# Fitting a nanobody to a helical patch on a monooxygenase

An aspartate sits on a helix of the antibiotic biosynthesis monooxygenase from Devosia sp., a negative charge beside a stretch of valine, leucine and alanine. That patch is the target of a 117-residue nanobody, numbered here sequentially along its chain. None of these binders has been made or tested, so every structure and outcome is a prediction.

Target sequence: MKYVIGWLRMKPGRRDDLLARIRPFAAASREEEGVIFFEVNPSDAEADVVTFVECYESEAVHQRHLATPEHDVLLADIALMGIGGRFHHIYPERTDTHDLAF

Starting nanobody: QVQLQESGGGLVQPGGSLRLSCAASGSDISEYLLGWYRQAPGKQREPVAISISDDLASYAEPVKGRFTISRDNAQNKVYLQMNSLKPEDTAVYYCWLIRRSNGAESWGQGTQVTVSS

The two are predicted to dock like this:
């Protein structure tokens, strides 16, 4: 199991443009075999920042996702509209899951 | 590790043309997205053109219709054909790669393009 958590900083005024590109990509990514979840949201704290939370069954699944033509197009959009980002690749030794039902 | 070397820069008059070349060594460029960035004096480095695949590319708005990026995977080279050059195109042009598998970037040392009367 692999988690990816990160953020992209966009050029001023370009966050909504990127979100419009990323949301269909995120929806398609959730349909890929072995993608457990893929979430993208605007940051509450920073107006030009988009946040990512991703989970894959394995490194091989993540690498297959990164190699898709759709990912290549998105990476080009990010390079044109963004100024930088940071992504953490997390390889958990243990995961405890707790469901809340209220 | 990929190493990049740009060539083809120089001095050209407005309306002229130049062709930049970038030679890659150390890895097969088919594993990468490829592009050109530029940096004018006193400005931040900005993207110019990105080759997504053999037949798909993206361009920054100021250069659309004037610049064409291409790649030759067999020779490990990427090119930038620059037509209808303007004084505002004056910059250092950098070849750029990003590996799809891990996001690792490689940058060339740059080649100067000067568009002046």
């Amino acid at each position: 199991m692999k988690y990816v958590i990160g953020w992209l900083r966009m050029k001023p005024g370009r966050r909504d443009d990127l979100l419009a590109r990323i949301r269909p990509f995120a929806a398609a990514s959730r349909e890929e075999e072995g993608v457990i979840f893929f979430e993208v949201n605007p940051s509450d704290a920073e107006a030009d920042v988009v946040t990512f939370v991703e989970c894959y069954e394995s490194e091989a699944v993540h690498q297959r996702h990164l190699a898709t033509p759709e990912h290549d197009v998105l990476l080009a959009d990010i390079a044109l509209m963004g100024i930088g980002g940071r992504f953490h690749h997390i390889y958990p030794e243990r995961t405890d899951t707790h469901d809340l039902a209220f | 590790q990929v190493q990049l070397q740009e060539s083809g820069g120089g001095l050209v008059q407005p309306g002229g043309s130049l062709r930049l070349s970038c030679a890659a060594s150390g890895s097969d460029i088919s594993e990468y997205l490829l592009g050109w960035y530029r940096q004018a004096p006193g400005k931040q480095r900005e993207p110019v053109a990105i080759s997504i695949s053999d037949d798909l590319a993206s361009y920054a708005e100021p250069v659309k219709g004037r610049f064409t990026i291409s790649r030759d995977n067999a020779q490990n080279k990427v090119y930038l054909q620059m037509n209808s050059l303007k004084p505002e195109d004056t910059a250092v042009y950098y070849c750029w790669l990003i590996r799809r598998s891990n996001g690792a970037e490689s940058w060339g040392q740059g080649t100067q393009v000067t568009v002046s009367s």

In the starting model, the nanobody's Arg100 (CDR3) forms a salt bridge with that aspartate, Asp72, while its Ser101 makes a backbone hydrogen bond to the target's Gln63. The binder's Leu33, Pro47, Ile50, Ile52 and Ile98 cover the target surface from Asp72 to Leu80. Each candidate mutates the current lead, the best design so far.

1. It seems from the model that I52M/L56R, placed in the starting nanobody, strongly favors binding. In CDR2, Met52 keeps isoleucine's contacts with the target's Asp72 and Val73, though not Ala76. Leu56 only grazed the target's Val73, whereas Arg56 hydrogen-bonds to the backbone of its Pro69. The binder's Ser53 also gains a hydrogen bond to Asp72. These polar links may explain the gain, and the pair becomes the current lead.

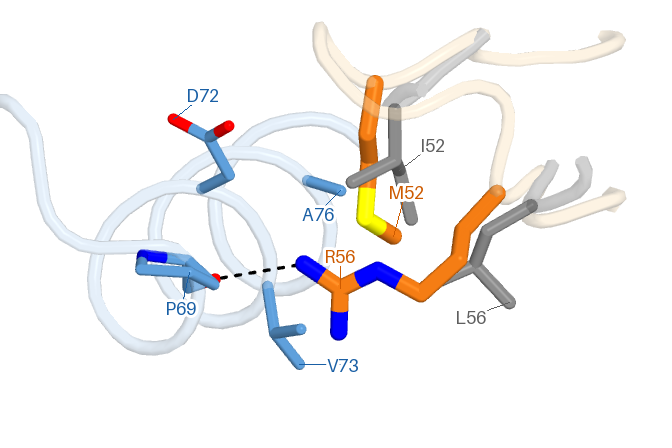
I52M/L56R beside the target's Pro69, Asp72, Val73 and Ala76, with old side chains gray, new ones orange and target residues blue. In every panel, a dashed line is a polar contact in that particular model; a bond that most other predictions lack is treated as absent in the text.

2. Introduced into this binder, L33K/S101L is predicted to impair binding severely. Leu33 in CDR1 rested against the target's Asp72, Leu75 and Ala76, and Ser101 bonded to its Gln63; the candidate has no reliable docked position. Burying lysine's charge could be costly, but either mutation may be responsible.

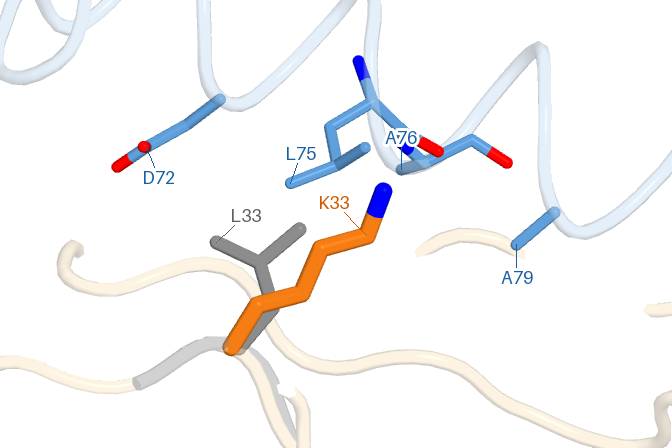
L33K, laid onto the earlier pose, near the target's Asp72, Leu75, Ala76 and Ala79.

3. The M52E/S101V variant is expected to engage the target far less strongly than the current lead. The model cannot place it with confidence. Glutamate would put a negative charge where methionine touched the target's Asp72, a plausible repulsion, though Ser101 is replaced too.

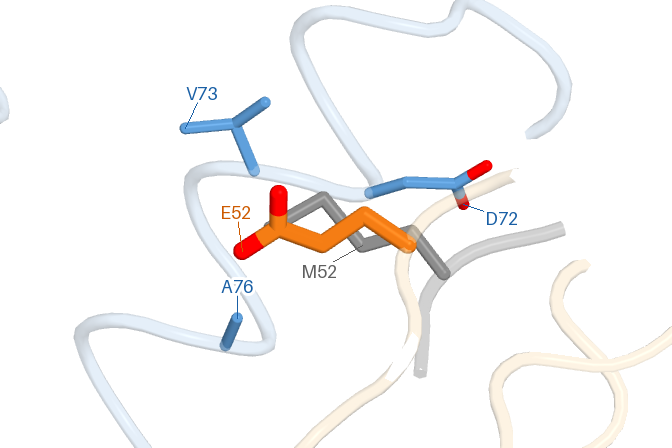
M52E near the target's Asp72, Val73 and Ala76.

4. S53I/W96F appears highly unfavorable to predicted binding. Isoleucine lacks the hydroxyl of Ser53, so a hydrogen bond to the target's Asp72 becomes a glancing touch. In CDR3, Phe96 loses tryptophan's faint contact with the target's Ala79. A new contact between the binder's Arg100 and the target's Ala67 does not compensate.

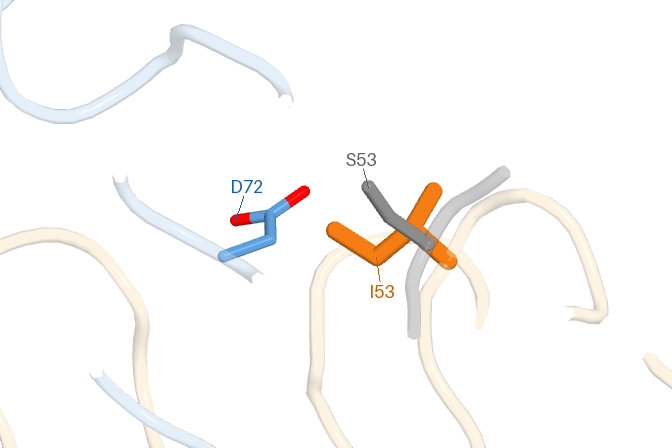
S53I beside the target's Asp72.

5. In this binder, M52K/S53L sharply weakens modelled binding. No convincing complex emerges. Lysine might seem a good partner for the target's Asp72, but Met52 also lay against the nonpolar Val73, and Leu53 cannot reproduce serine's hydrogen bond to Asp72.

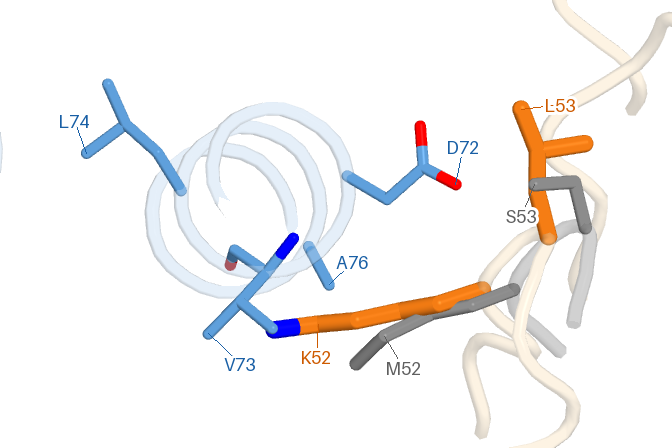
M52K/S53L, laid onto the earlier pose, near the target's Asp72, Val73 and Ala76.

6. The D54N/R100N variant is computed to bind much less strongly than the current lead. Arg100 offered a salt bridge to the target's Asp72 and a hydrogen bond to its Ala67 backbone; the shorter, neutral Asn100 only hydrogen-bonds to Asp72. In CDR2, Asn54 loses aspartate's slight contact with the target's Pro69, and Arg56 loses its bond there, although Met52 reaches the target's Ala76. The missing charge pair is a likely contributor.

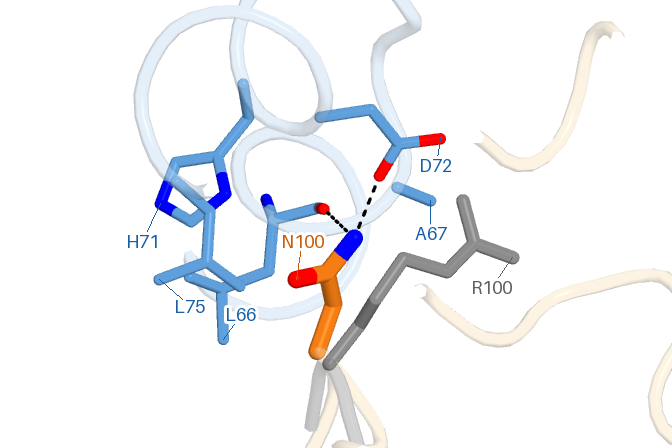
R100N among the target's Leu66, Ala67, His71, Asp72 and Leu75.

7. The model suggests that R56H/S101N is very unfavorable to binding. His56 makes no lasting contact, perhaps being too short to reach the target's Pro69 backbone. Asn101 exchanges the hydrogen bond to the target's Gln63 for light touches on Gln63, Leu66 and His89. Met52 again picks up the target's Ala76, without offsetting the losses.

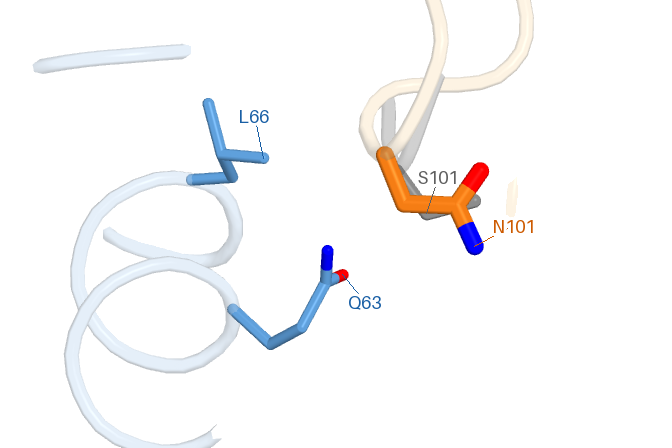
S101N beside the target's Gln63 and Leu66.

8. Introducing M52H/R56L greatly impairs predicted binding. The docking becomes uncertain. Restoring Leu56 removes the side chain that bonded to the target's Pro69, while histidine puts a rigid, polar ring where flexible methionine met its Asp72 and Val73.

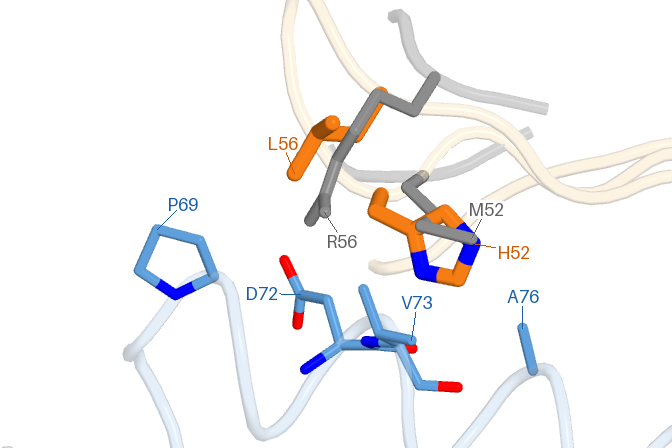
M52H/R56L near the target's Pro69, Asp72, Val73 and Ala76.

9. The L33Y/S101L variant is predicted to hold the target far more weakly than the current lead. It too lacks a dependable pose. Tyrosine may be too bulky for leucine's place against the target's Leu75 and Ala76, but S101L, shared with candidate 2, could account for both results.

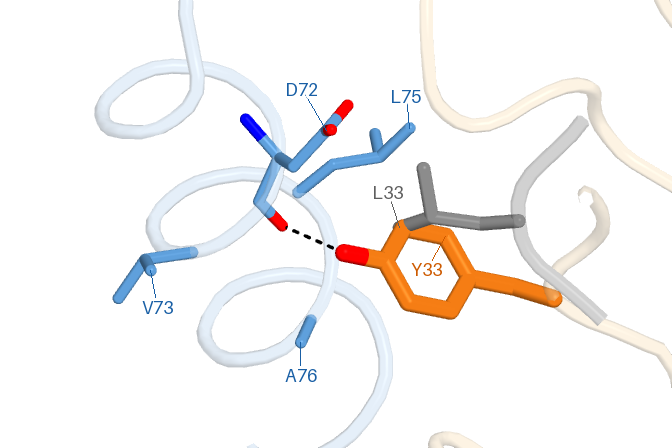
L33Y near the target's Asp72, Val73, Leu75 and Ala76.

10. W96N/R100W, placed in the current lead, looks strongly unfavorable to computed binding. Trp100 settles against the target's His71 and Phe87, giving up arginine's links to Asp72 and Ala67, and Asn96 no longer brushes the target's Ala79. Aromatic packing apparently cannot repay those losses.

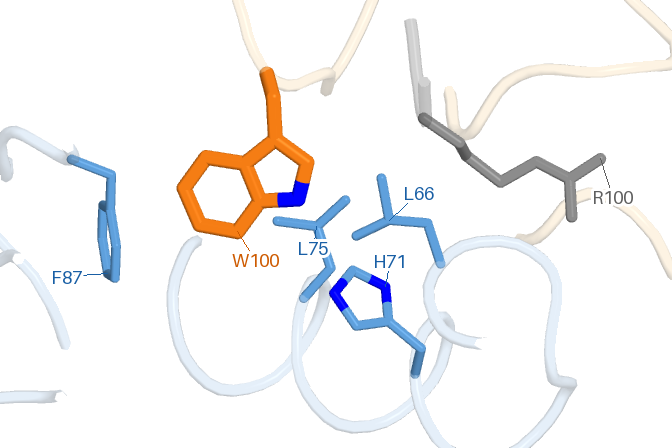
R100W, with the old binder laid onto the new pose, near the target's Leu66, His71, Leu75 and Phe87.

11. Introduced together, L33R/S101H is expected to damage binding badly. The model finds no trustworthy arrangement. Arginine could in principle pair with the target's Asp72, but it would bring charge onto the nonpolar Leu75 and Ala76, and His101 may disturb the bond to the target's Gln63.

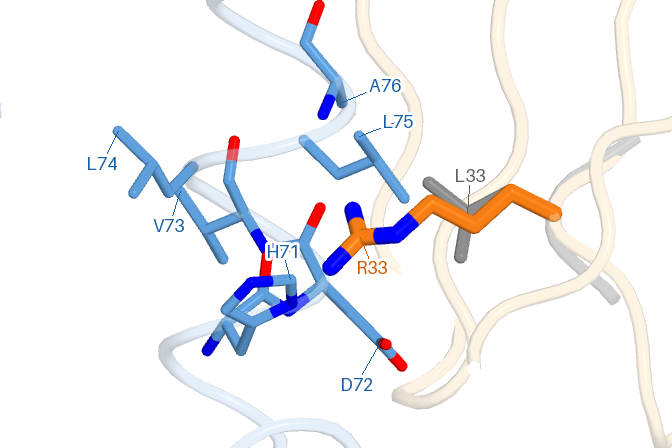
L33R, laid onto the earlier pose, near the target's Asp72, Leu75 and Ala76.

12. The S58F/Y59I variant is modelled as engaging the target less strongly than the current lead. In CDR2, Ser58 skimmed the target's Ala76 and Leu80. Phe58 presses against Leu80, while Ile59 loses tyrosine's slight contact with it. The contacts do not clearly explain the decline.

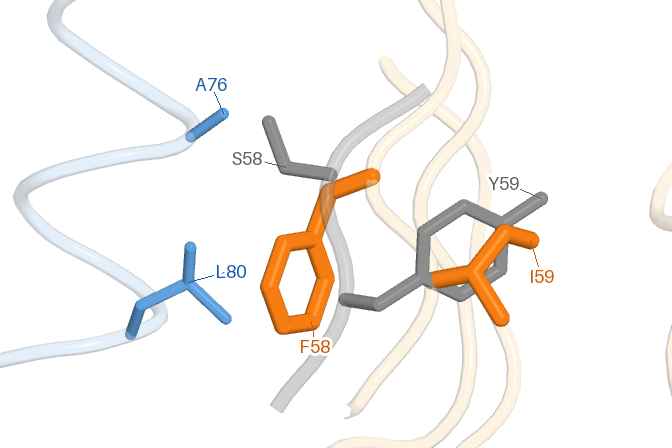
S58F/Y59I beside the target's Ala76 and Leu80.

13. It seems that L34A/S58A is favorable to predicted binding. Position 34 in CDR1 has no stable target contact before or after, and Ala58 only grazes the target's Leu80. Elsewhere, the binder's Ile50 and Trp96 now pack against the target's Ala79, and Arg56 against its Pro69. Smaller side chains may let the nanobody seat more closely. Both mutations join the current lead.

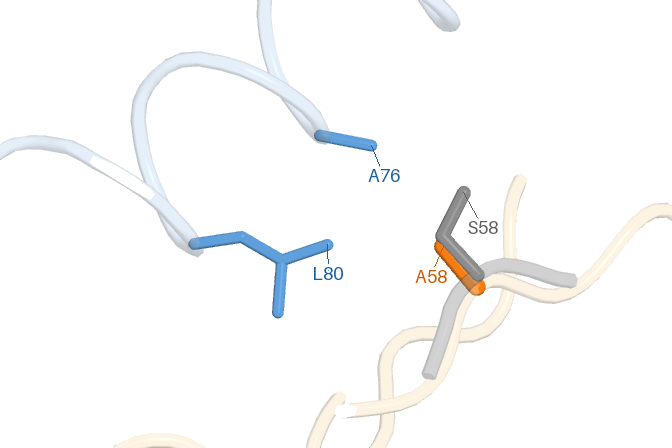
S58A beside the target's Ala76 and Leu80.

14. Added to this binder, D54E/E105Q improves computed binding. Neither Glu54 nor Gln105 in CDR3 holds a target contact, so the effect is probably indirect. The binder's Arg56 gains a salt bridge to the target's Asp72, and its framework Tyr37 hydrogen-bonds to the target's Ala79 backbone. Meanwhile, Ser53 releases Asp72 and Arg100 releases Ala67. This candidate becomes the current lead.

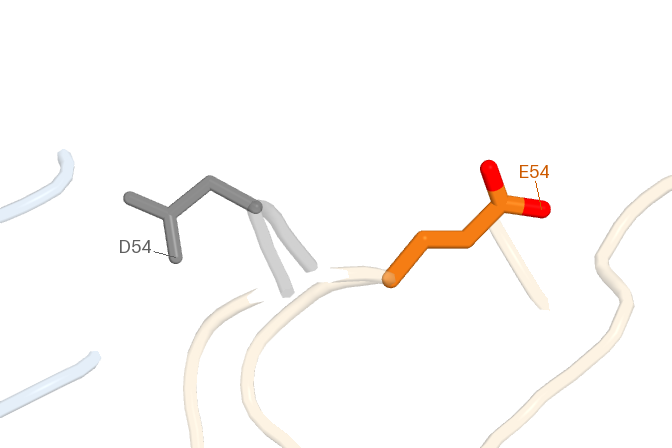
D54E, with the old binder laid onto the new pose and no target residue close enough to draw.

15. The L33H/M52L variant is predicted to bind far less strongly than the current lead. His33 adds a hydrogen bond to the target's Asp72 but leaves Ala76, and Leu52 loses the target's Val73. Further off, the binder loses the Tyr37 and Arg56 hydrogen bonds and the contact of Ile50 with the target's Leu80. Changing these central shapes may unsettle the whole fit.

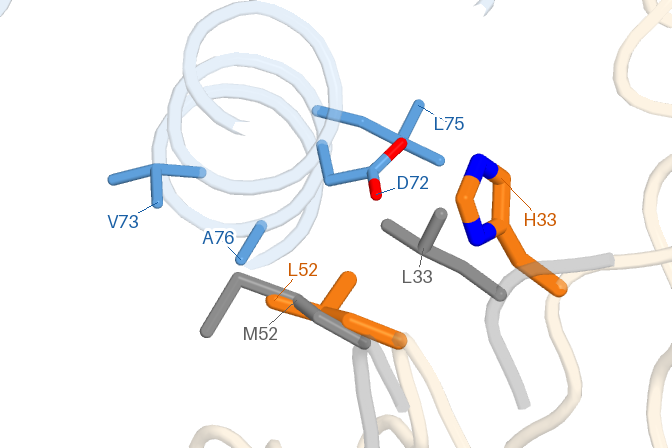
L33H/M52L against the target's Asp72, Val73, Leu75 and Ala76.

16. By prediction, I50Q/S101H is deeply unfavorable to binding. No binding mode is well supported. Ile50 in CDR2 covered the target's Ala76, Ala79 and Leu80, whose side chains offer a glutamine amide no hydrogen-bond partner. Replacing Ser101 may contribute as well.

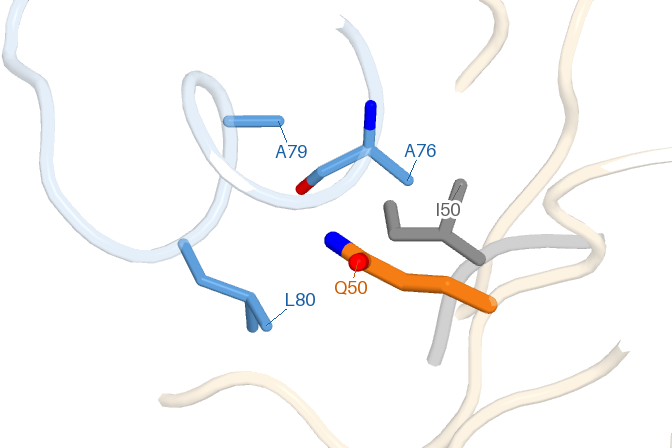
I50Q near the target's Ala76, Ala79 and Leu80.

17. Introducing I50D/R56E drastically impairs modelled binding. The complex can no longer be placed reliably. Asp50 would bring a charge to that same nonpolar patch, and Glu56 would turn arginine's attraction to the target's Asp72 into likely repulsion.

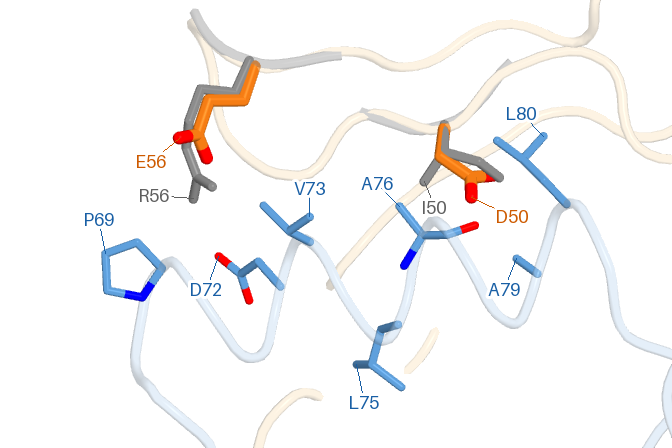
I50D/R56E, laid onto the earlier pose, near the target's Pro69, Asp72, Ala76, Ala79 and Leu80.

Candidate 14 is the best design overall, carrying L34A/I52M/D54E/L56R/S58A/E105Q. Its interface is modelled with confidence, and it is predicted to bind far better than the starting nanobody.

Final nanobody: QVQLQESGGGLVQPGGSLRLSCAASGSDISEYLAGWYRQAPGKQREPVAISMSEDRAAYAEPVKGRFTISRDNAQNKVYLQMNSLKPEDTAVYYCWLIRRSNGAQSWGQGTQVTVSS

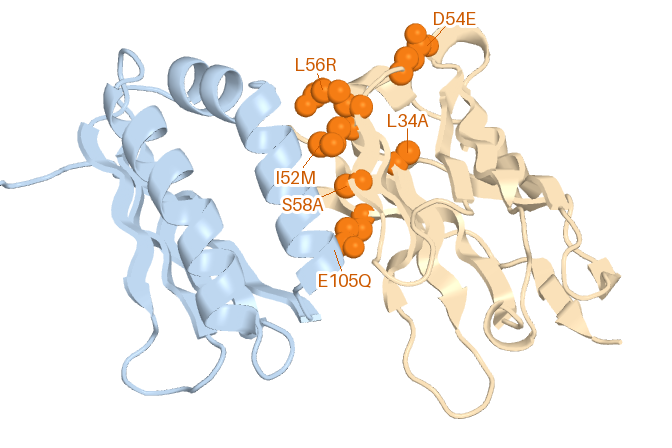
The final complex, with the target pale blue, the binder pale orange and side chains that differ from the start as orange spheres.

For this target, the predictions favor long, positive side chains at binder positions 56 and 100, where arginines pair with the target's Asp72. Along the helix from Val73 to Leu80, they favor nonpolar cover from the binder's Leu33, Pro47, Ile50, Met52, Trp96 and Ile98. The binder's Tyr37 and Ser101 secure the edges with hydrogen bonds to the target's Ala79 and Gln63, and small residues appear to suit positions 34, 58 and 101.

The predictions disfavor charged or polar replacements at positions 33, 50 and 52, loss of either arginine, and larger side chains at 53 or 101. Even leucine at 52 fares poorly alongside His33. Because every mutation comes with a partner, these preferences are inferred from pairs, and no single change can take the credit or blame.